Substitutions in a nanobody designed against DNA polymerase V

A loop tryptophan is the most distinctive residue at this site on DNA polymerase V from Enterobacteriaceae, and all three CDRs of the starting nanobody touch it. All structures and binding effects here come from computational modelling, not measurement.

Target sequence (possibly a single domain): MPRKSEVGAAFRAAIELNPKGYKCLRTTDFVRELRARNWPFNNSDANAWIRRYQPDFVDKTEGEGDNRYWILRNMGRVH

Starting nanobody: QVQLQESGGGLVQAGGSLRLSCAASGRTSSLAVMGWFRQAPGKEREFVATVSLLFEARVYADFVKGRFTLSRDNAKNMVYLQMNSLKPEDTAVYYCGANVEFRGPHKPENYDYWGQGTQVTVSS

Predicted structure:
């Protein structure tokens, strides 16, 4: 089994379910989990990592600033 | 395969400065981090500093904060450690380490690639 990176682990730990049951996270929660794992990404680094490595998460933020609201893209599947 | 080569070590008086370099060669496009460890005789290999190669994040050990600065040149696959205000207790072999993943930065076992080391000796 391949060993997961600390950044990937921090990302997964920051994921929550919103009231509709979609996986989501805030940039600042991801940064907090990264810092707990000794990786002091700032919000810009964290957002760049998400854009590069988590393309199925979409930025649904309603405003400016680096603390983005990321939601896993819903593909319309029913299971 | 990645090869790392350190340079820039030497003998310097206390209060002096040195700049260490680490050159990466081989399949370097997959590297995520490069960093520095040191080992004095009779001691364990100790974390000094590491930098993300894709982002801005840098991690420094508490004992070197303010005295050592990392920089990088991604076009040349180089990482530099500028060491200022050197003290006799900084005397050690300095090793460059690298990895393809963002594992915990402080443990040597989380770095898969190592150079041969460069000696830094700080005299009073």
């Amino acid at each position: 089994m391949p060993r997961k990176s600390e950044v990937g682990a921090a990302f997964r730990a920051a994921i929550e379910l919103n009231p509709k049951g979609y996986k989501c996270l805030r940039t600042t929660d991801f940064v907090r989990e990264l810092r707990a794992r000794n990786w002091p990404f700032n919000n810009s680094d964290a957002n760049a990592w998400i854009r590069r490595y988590q393309p199925d998460f979409v930025d649904k933020t309603e405003g400016e600033g680096d603390n983005r609201y990321w939601i896993l893209r819903n593909m319309g599947r029913v299971h | 395969q990645v090869q790392l080569q350190e340079s820039g070590g030497g003998l310097v008086q206390a209060g002096g400065s040195l700049r260490l370099s680490c050159a990466a060669s081989g399949r370097t496009s997959s590297l995520a981090v490069m960093g520095w460890f040191r080992q004095a005789p009779g001691k364990e290999r100790e974390f000094v500093a590491t930098v993300s190669l894709l982002f801005e994040a840098r991690v420094y050990a508490d004992f070197v904060k303010g005295r050592f600065t990392l920089s990088r040149d991604n076009a040349k696959n180089m990482v530099y450690l500028q060491m200022n205000s050197l003290k006799p207790e900084d005397t050690a072999v300095y090793y460059c380490g690298a990895n393809v993943e963002f594992r915990g930065p402080h443990k040597p076992e989380n770095y898969d690639y190592w150079g041969q080391g460069t000696q830094v000796t700080v005299s009073s």

Numbering is sequential along each chain, not by an antibody scheme. The tryptophan is target W39. Nanobody position 33 lies in CDR1, 50–59 in CDR2 and 102–112 in CDR3. Each mutant is made from and compared with the current lead, initially the starting nanobody.

T50L+A57L+F102L alters nanobody residues touching target W39, F41/D45 and E6/V7/W39/F41, respectively. The result is a large predicted loss, with no reliable binding pose. Leucine may crowd the two small positions or poorly replace the ring.

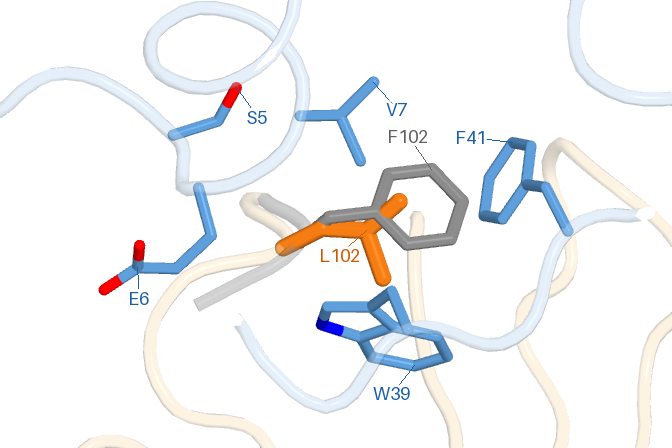
F102L overlaid on the earlier pose near target V7, W39 and F41, with old side chains gray, new ones orange and target residues blue. Only one of the repeated predictions is pictured each time, with dashes for its possible hydrogen bonds; the text counts only contacts that most of the models share.

F102Y+R103G changes the ring against target V7, W39 and F41, and an arginine near target R3 whose backbone bonds to W39. Predicted affinity rises, and this becomes the current lead. Tyrosine keeps the packing and the backbone bond to target E6, while glycine keeps the W39 bond. Relief of charge repulsion may contribute, but neither substitution is isolated.

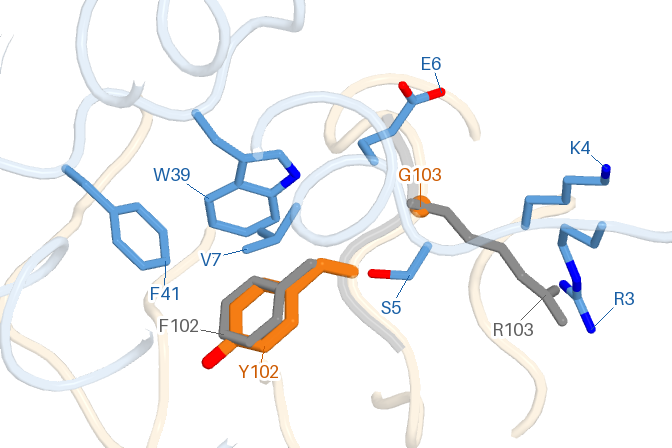
F102Y and R103G near target R3, E6, V7, W39 and F41.

E56D+A57T replaces two residues whose backbones bond to target D45, with the alanine also against P40 and F41. Predicted affinity falls sharply, and no dependable pose emerges. Aspartate may hold its charge too near D45, or branched threonine may not fit.

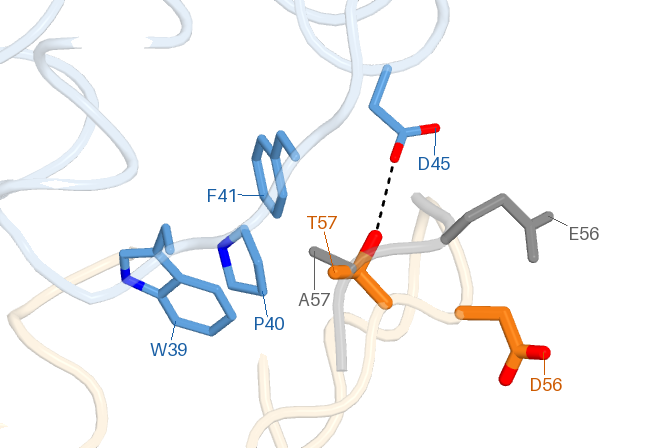
E56D and A57T near target P40, F41 and D45.

In R58Y+E109Y+D112E, the arginine grazes target P40, while the acids meet target R3 through a backbone bond and a salt bridge, respectively. A large predicted loss follows. Y109 keeps its bond, but E112 loses the bridge, and nanobody E56 and A57 lose contacts with target D45. Both loops appear loosened.

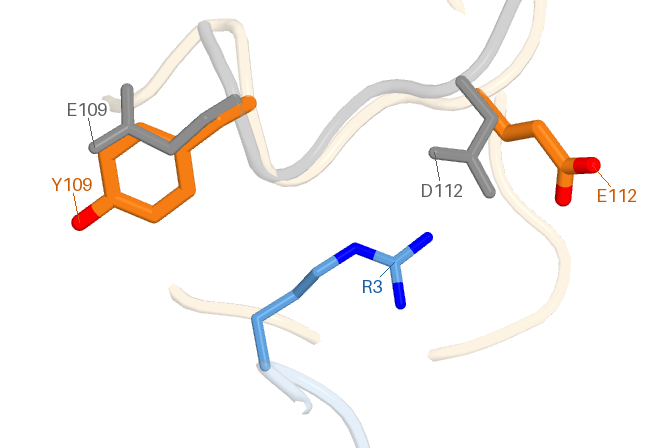
E109Y and D112E near target R3.

S52R+F55I changes a serine that skims target W39 and a phenylalanine lying against target F41, D45, A48 and W49. It is predicted to be strongly deleterious, with no credible pose. Isoleucine probably covers this largely nonpolar patch less well, and arginine may be too bulky.

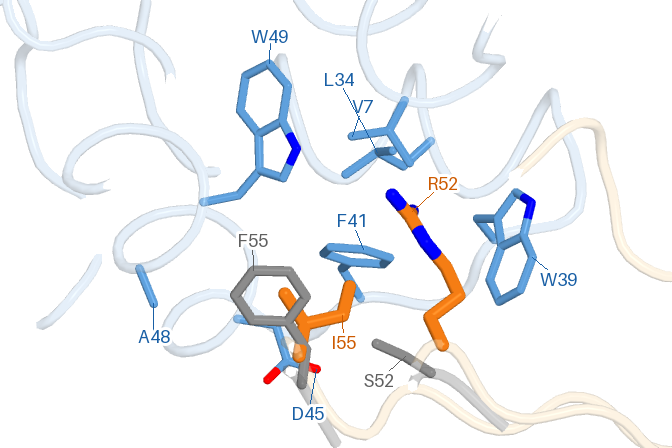
S52R and F55I overlaid on the earlier pose near target W39, F41 and W49.

T50L+F55V replaces the same phenylalanine and the threonine against target W39. The mutant is predicted to bind much more weakly, and its placement is uncertain. Lost aromatic surface and crowding at W39 are both plausible causes.

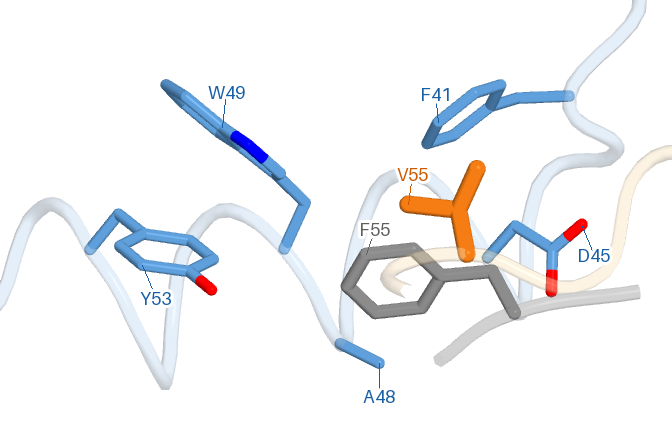
F55V overlaid on the earlier pose near target F41, A48 and W49.

Y102M+D112V exchanges the ring against target V7, W39 and F41 and the acid paired with target R3. Predicted affinity falls. Methionine keeps the tyrosine's partners, and nanobody F55 and A57 gain contacts with target Y53 and W39, respectively, but valine makes no lasting contact. The missing salt bridge may explain the loss.

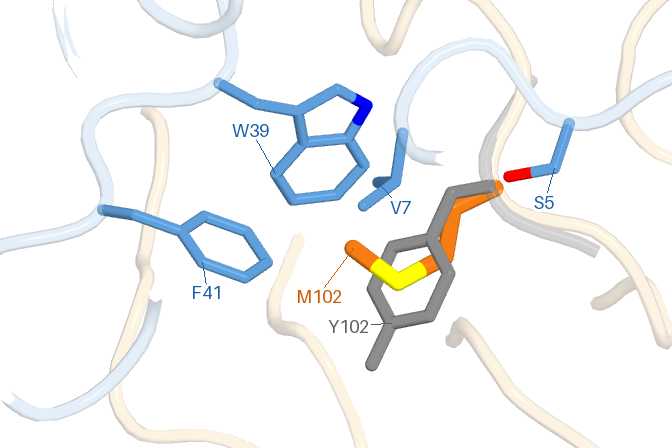
Y102M near target V7, W39 and F41.

E56S+G103R alters residues whose backbones bond to target D45 and W39, respectively. It is predicted to be neutral, and the current lead stays. Serine adds a hydrogen bond to D45, while arginine brings positive charge back near target R3. The effects may cancel, or both may be small.

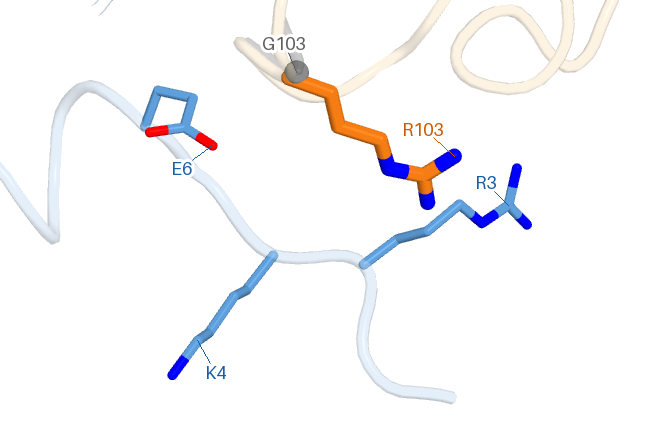
G103R near target R3, K4 and E6.

A57L+G103R pairs that arginine substitution with replacement of the alanine against target P40 and F41. The predicted loss is large, and no pose is well supported. Since the preceding mutant accommodates arginine, leucine is the likelier cause, probably through crowding.

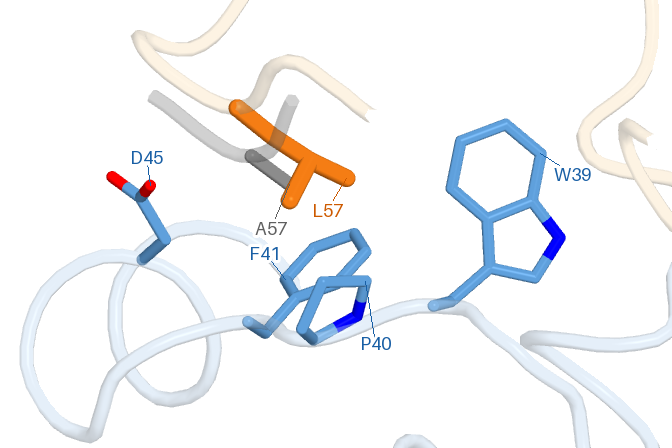
A57L near target P40, F41 and D45.

F55N+Y111I changes the ring on the target F41/W49 patch and a tyrosine with no persistent target contact. Predicted affinity drops steeply, leaving no reliable pose. Small, polar asparagine seems a poor match for the patch, although Y111 could also support CDR3.

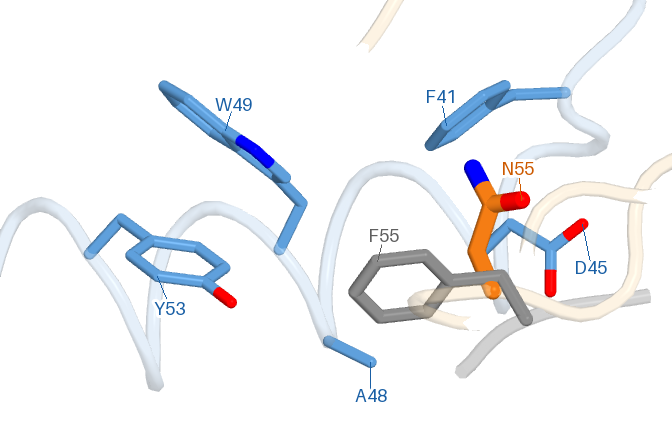
F55N overlaid on the earlier pose near target F41, A48 and W49.

S52M+Y102W enlarges the serine at the edge of target W39 and the ring against target V7, W39 and F41. The pair is predicted to be strongly deleterious, and the binding mode is unresolved. Space around W39 may be too limited for either larger side chain.

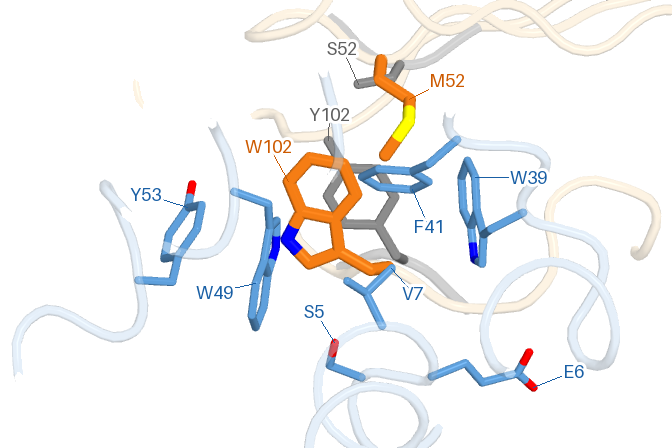
S52M and Y102W near target V7, W39 and F41.

L54F+F55T+V59Y alters nanobody residues touching target R52, the F41/W49 patch and W39/P40, respectively. A large predicted loss results, without a trustworthy pose. Threonine probably underfills the patch, and the new rings elsewhere evidently do not compensate.

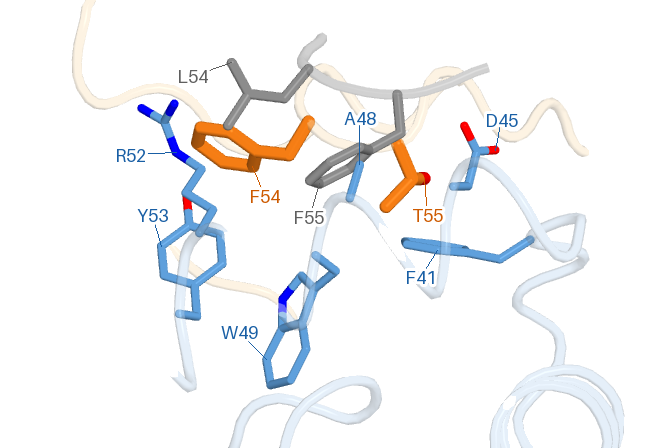
L54F and F55T overlaid on the earlier pose near target F41, W49 and R52.

R58K+Y102M+H106L replaces the arginine grazing target P40, the ring against target V7, W39 and F41, and a histidine touching target N38. The mutant is predicted to bind far more weakly. All three positions keep their partners, but nanobody E56 and A57 lose contacts with target D45. The same contacts disappear in the R58Y mutant, hinting that R58 supports CDR2.

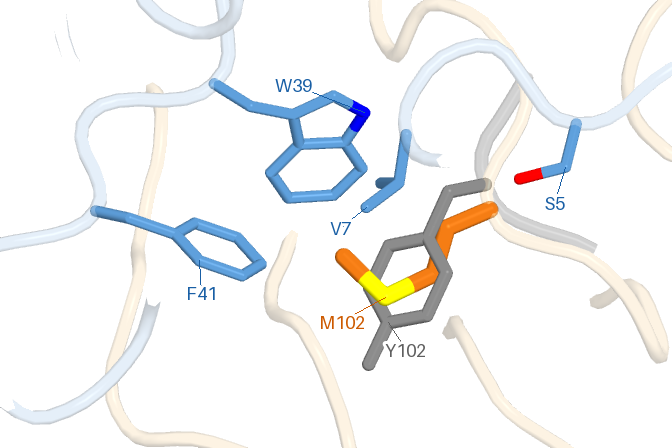
Y102M near target V7, W39 and F41.

L54I+F55L+E109P changes nanobody residues meeting target R52, the F41/W49 patch and R3, respectively. Predicted affinity falls substantially, and no convincing pose is found. Leucine lacks the flat face of phenylalanine, and proline may distort CDR3.

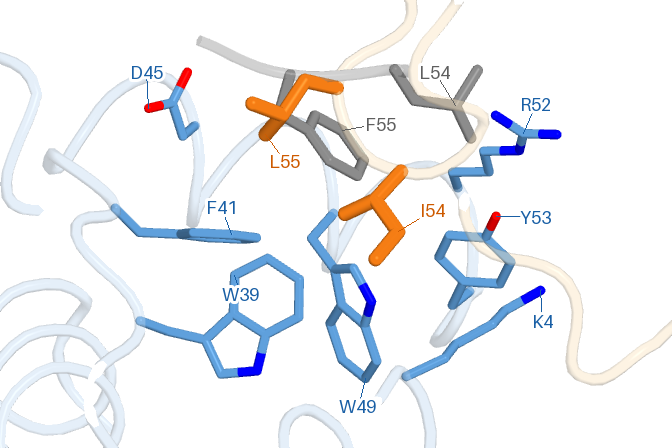
L54I and F55L near target F41, W49 and R52.

L54D+E56S+G104K alters the leucine against target R52, the glutamate beside target D45 and a glycine just reaching target E6. This gives a predicted gain and becomes the current lead. Nanobody D54 and K104 form salt bridges with target R52 and E6, respectively, and S56 adds a hydrogen bond to D45. Nanobody A57 loses its backbone bond to D45. Better charge matching probably outweighs that loss, though individual contributions are unknown.

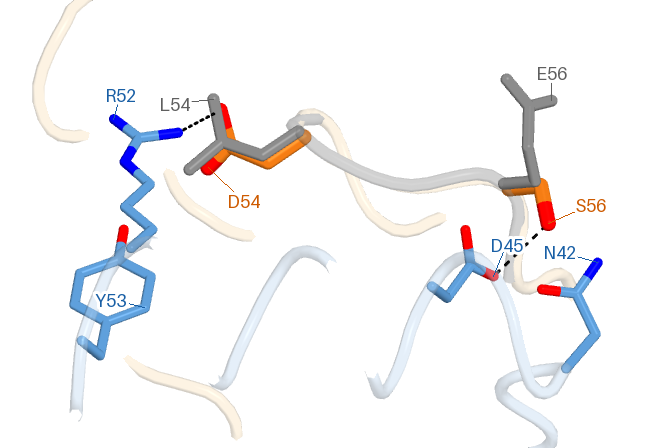
L54D and E56S near target D45 and R52.

Y102R+P105V+N110V replaces the ring against target V7, W39 and F41, a proline on target N38 and W39, and an asparagine bonded to target R3. The predicted loss is large, with no dependable pose. Charge in a nonpolar site, a less rigid loop and a missing hydrogen bond could each contribute.

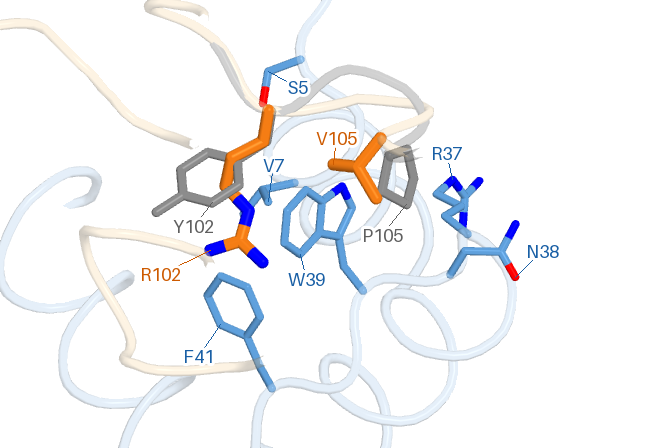
Y102R and P105V overlaid on the earlier pose near target V7, N38, W39 and F41.

F55E+Y102T+G103Y changes both rings contacting target F41 and the glycine bonded to target W39. It is predicted to be strongly deleterious, and no credible pose remains. Much nonpolar packing is probably lost, and glutamate would sit near the like-charged target D45.

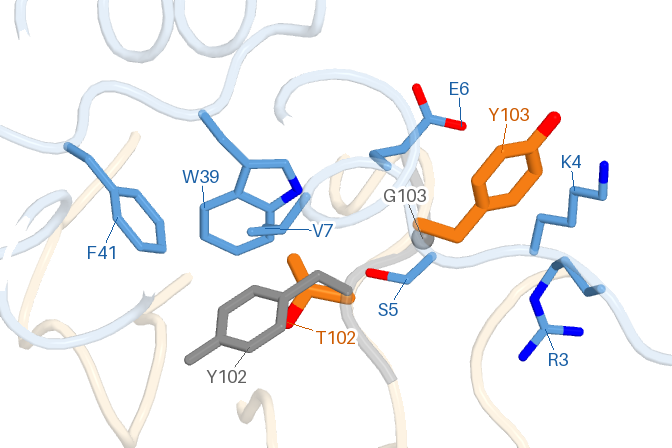
Y102T and G103Y overlaid on the earlier pose near target V7, W39 and F41.

S52L+F55L+N110G alters nanobody residues meeting target W39, the F41/W49 patch and R3, respectively. Predicted affinity falls sharply, and the pose is uncertain. Crowding at 52, poorer coverage at 55 and removal of the R3 partner are all possible causes.

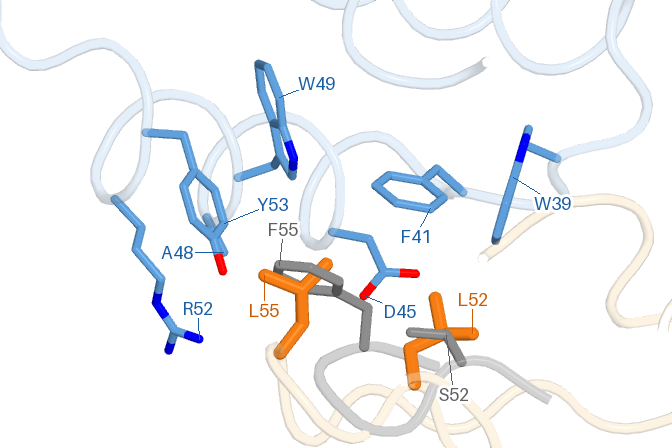
S52L and F55L near target W39, F41 and W49.

F55V+V59L+D112E replaces the ring on the target F41/W49 patch, the valine on target W39 and P40, and an acid now only marginally touching target R3. The mutant is predicted to bind more weakly. A pose survives, but V55 misses target A48 and W49, L59 misses W39, E112 has no stable contact, and A57 leaves P40. New contacts between nanobody D54 and target Y53 apparently cannot offset the thinner packing.

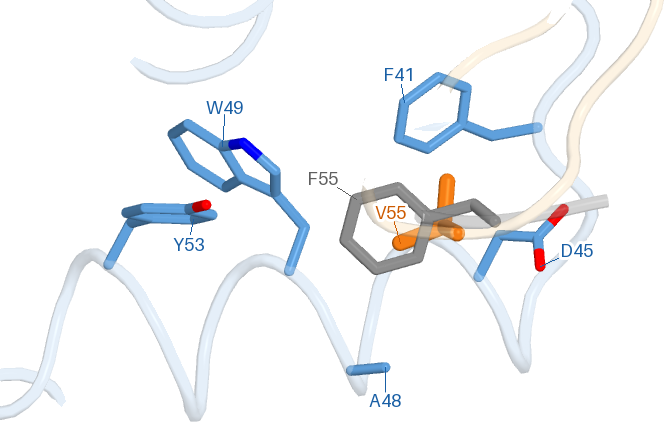
F55V near target F41, A48 and W49.

The best design overall carries F102Y+R103G and L54D+E56S+G104K. It shows a large predicted gain over the start, with moderate confidence in the modelled interface.

Final nanobody: QVQLQESGGGLVQAGGSLRLSCAASGRTSSLAVMGWFRQAPGKEREFVATVSLDFSARVYADFVKGRFTLSRDNAKNMVYLQMNSLKPEDTAVYYCGANVEYGKPHKPENYDYWGQGTQVTVSS

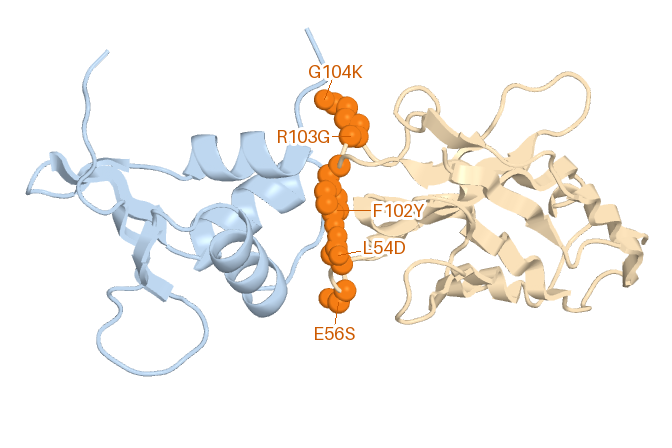
The final complex, with the target pale blue, the nanobody pale orange and side chains that differ from the start as orange spheres.

For this target, the predictions favor a closely fitted nonpolar core. Nanobody F55 covers target F41, A48 and W49, while tyrosine or phenylalanine at 102 covers V7, W39 and F41. Compact nanobody residues V33, T50, A57, V59 and P105 surround target W39, and the backbones of 102 and 103 bond to target E6 and W39.

At the rim, the predictions favor complementary polar groups: an acid at nanobody 54 for target R52, serine at 56 for D45, a base at 104 for E6, and asparagine at 110 for R3. They disfavor replacing F55, enlarging 50, 52, 57 or 59, putting tryptophan or a nonaromatic residue at 102, and altering R58 or D112. Every mutant combines substitutions, so these preferences for single positions remain inferences.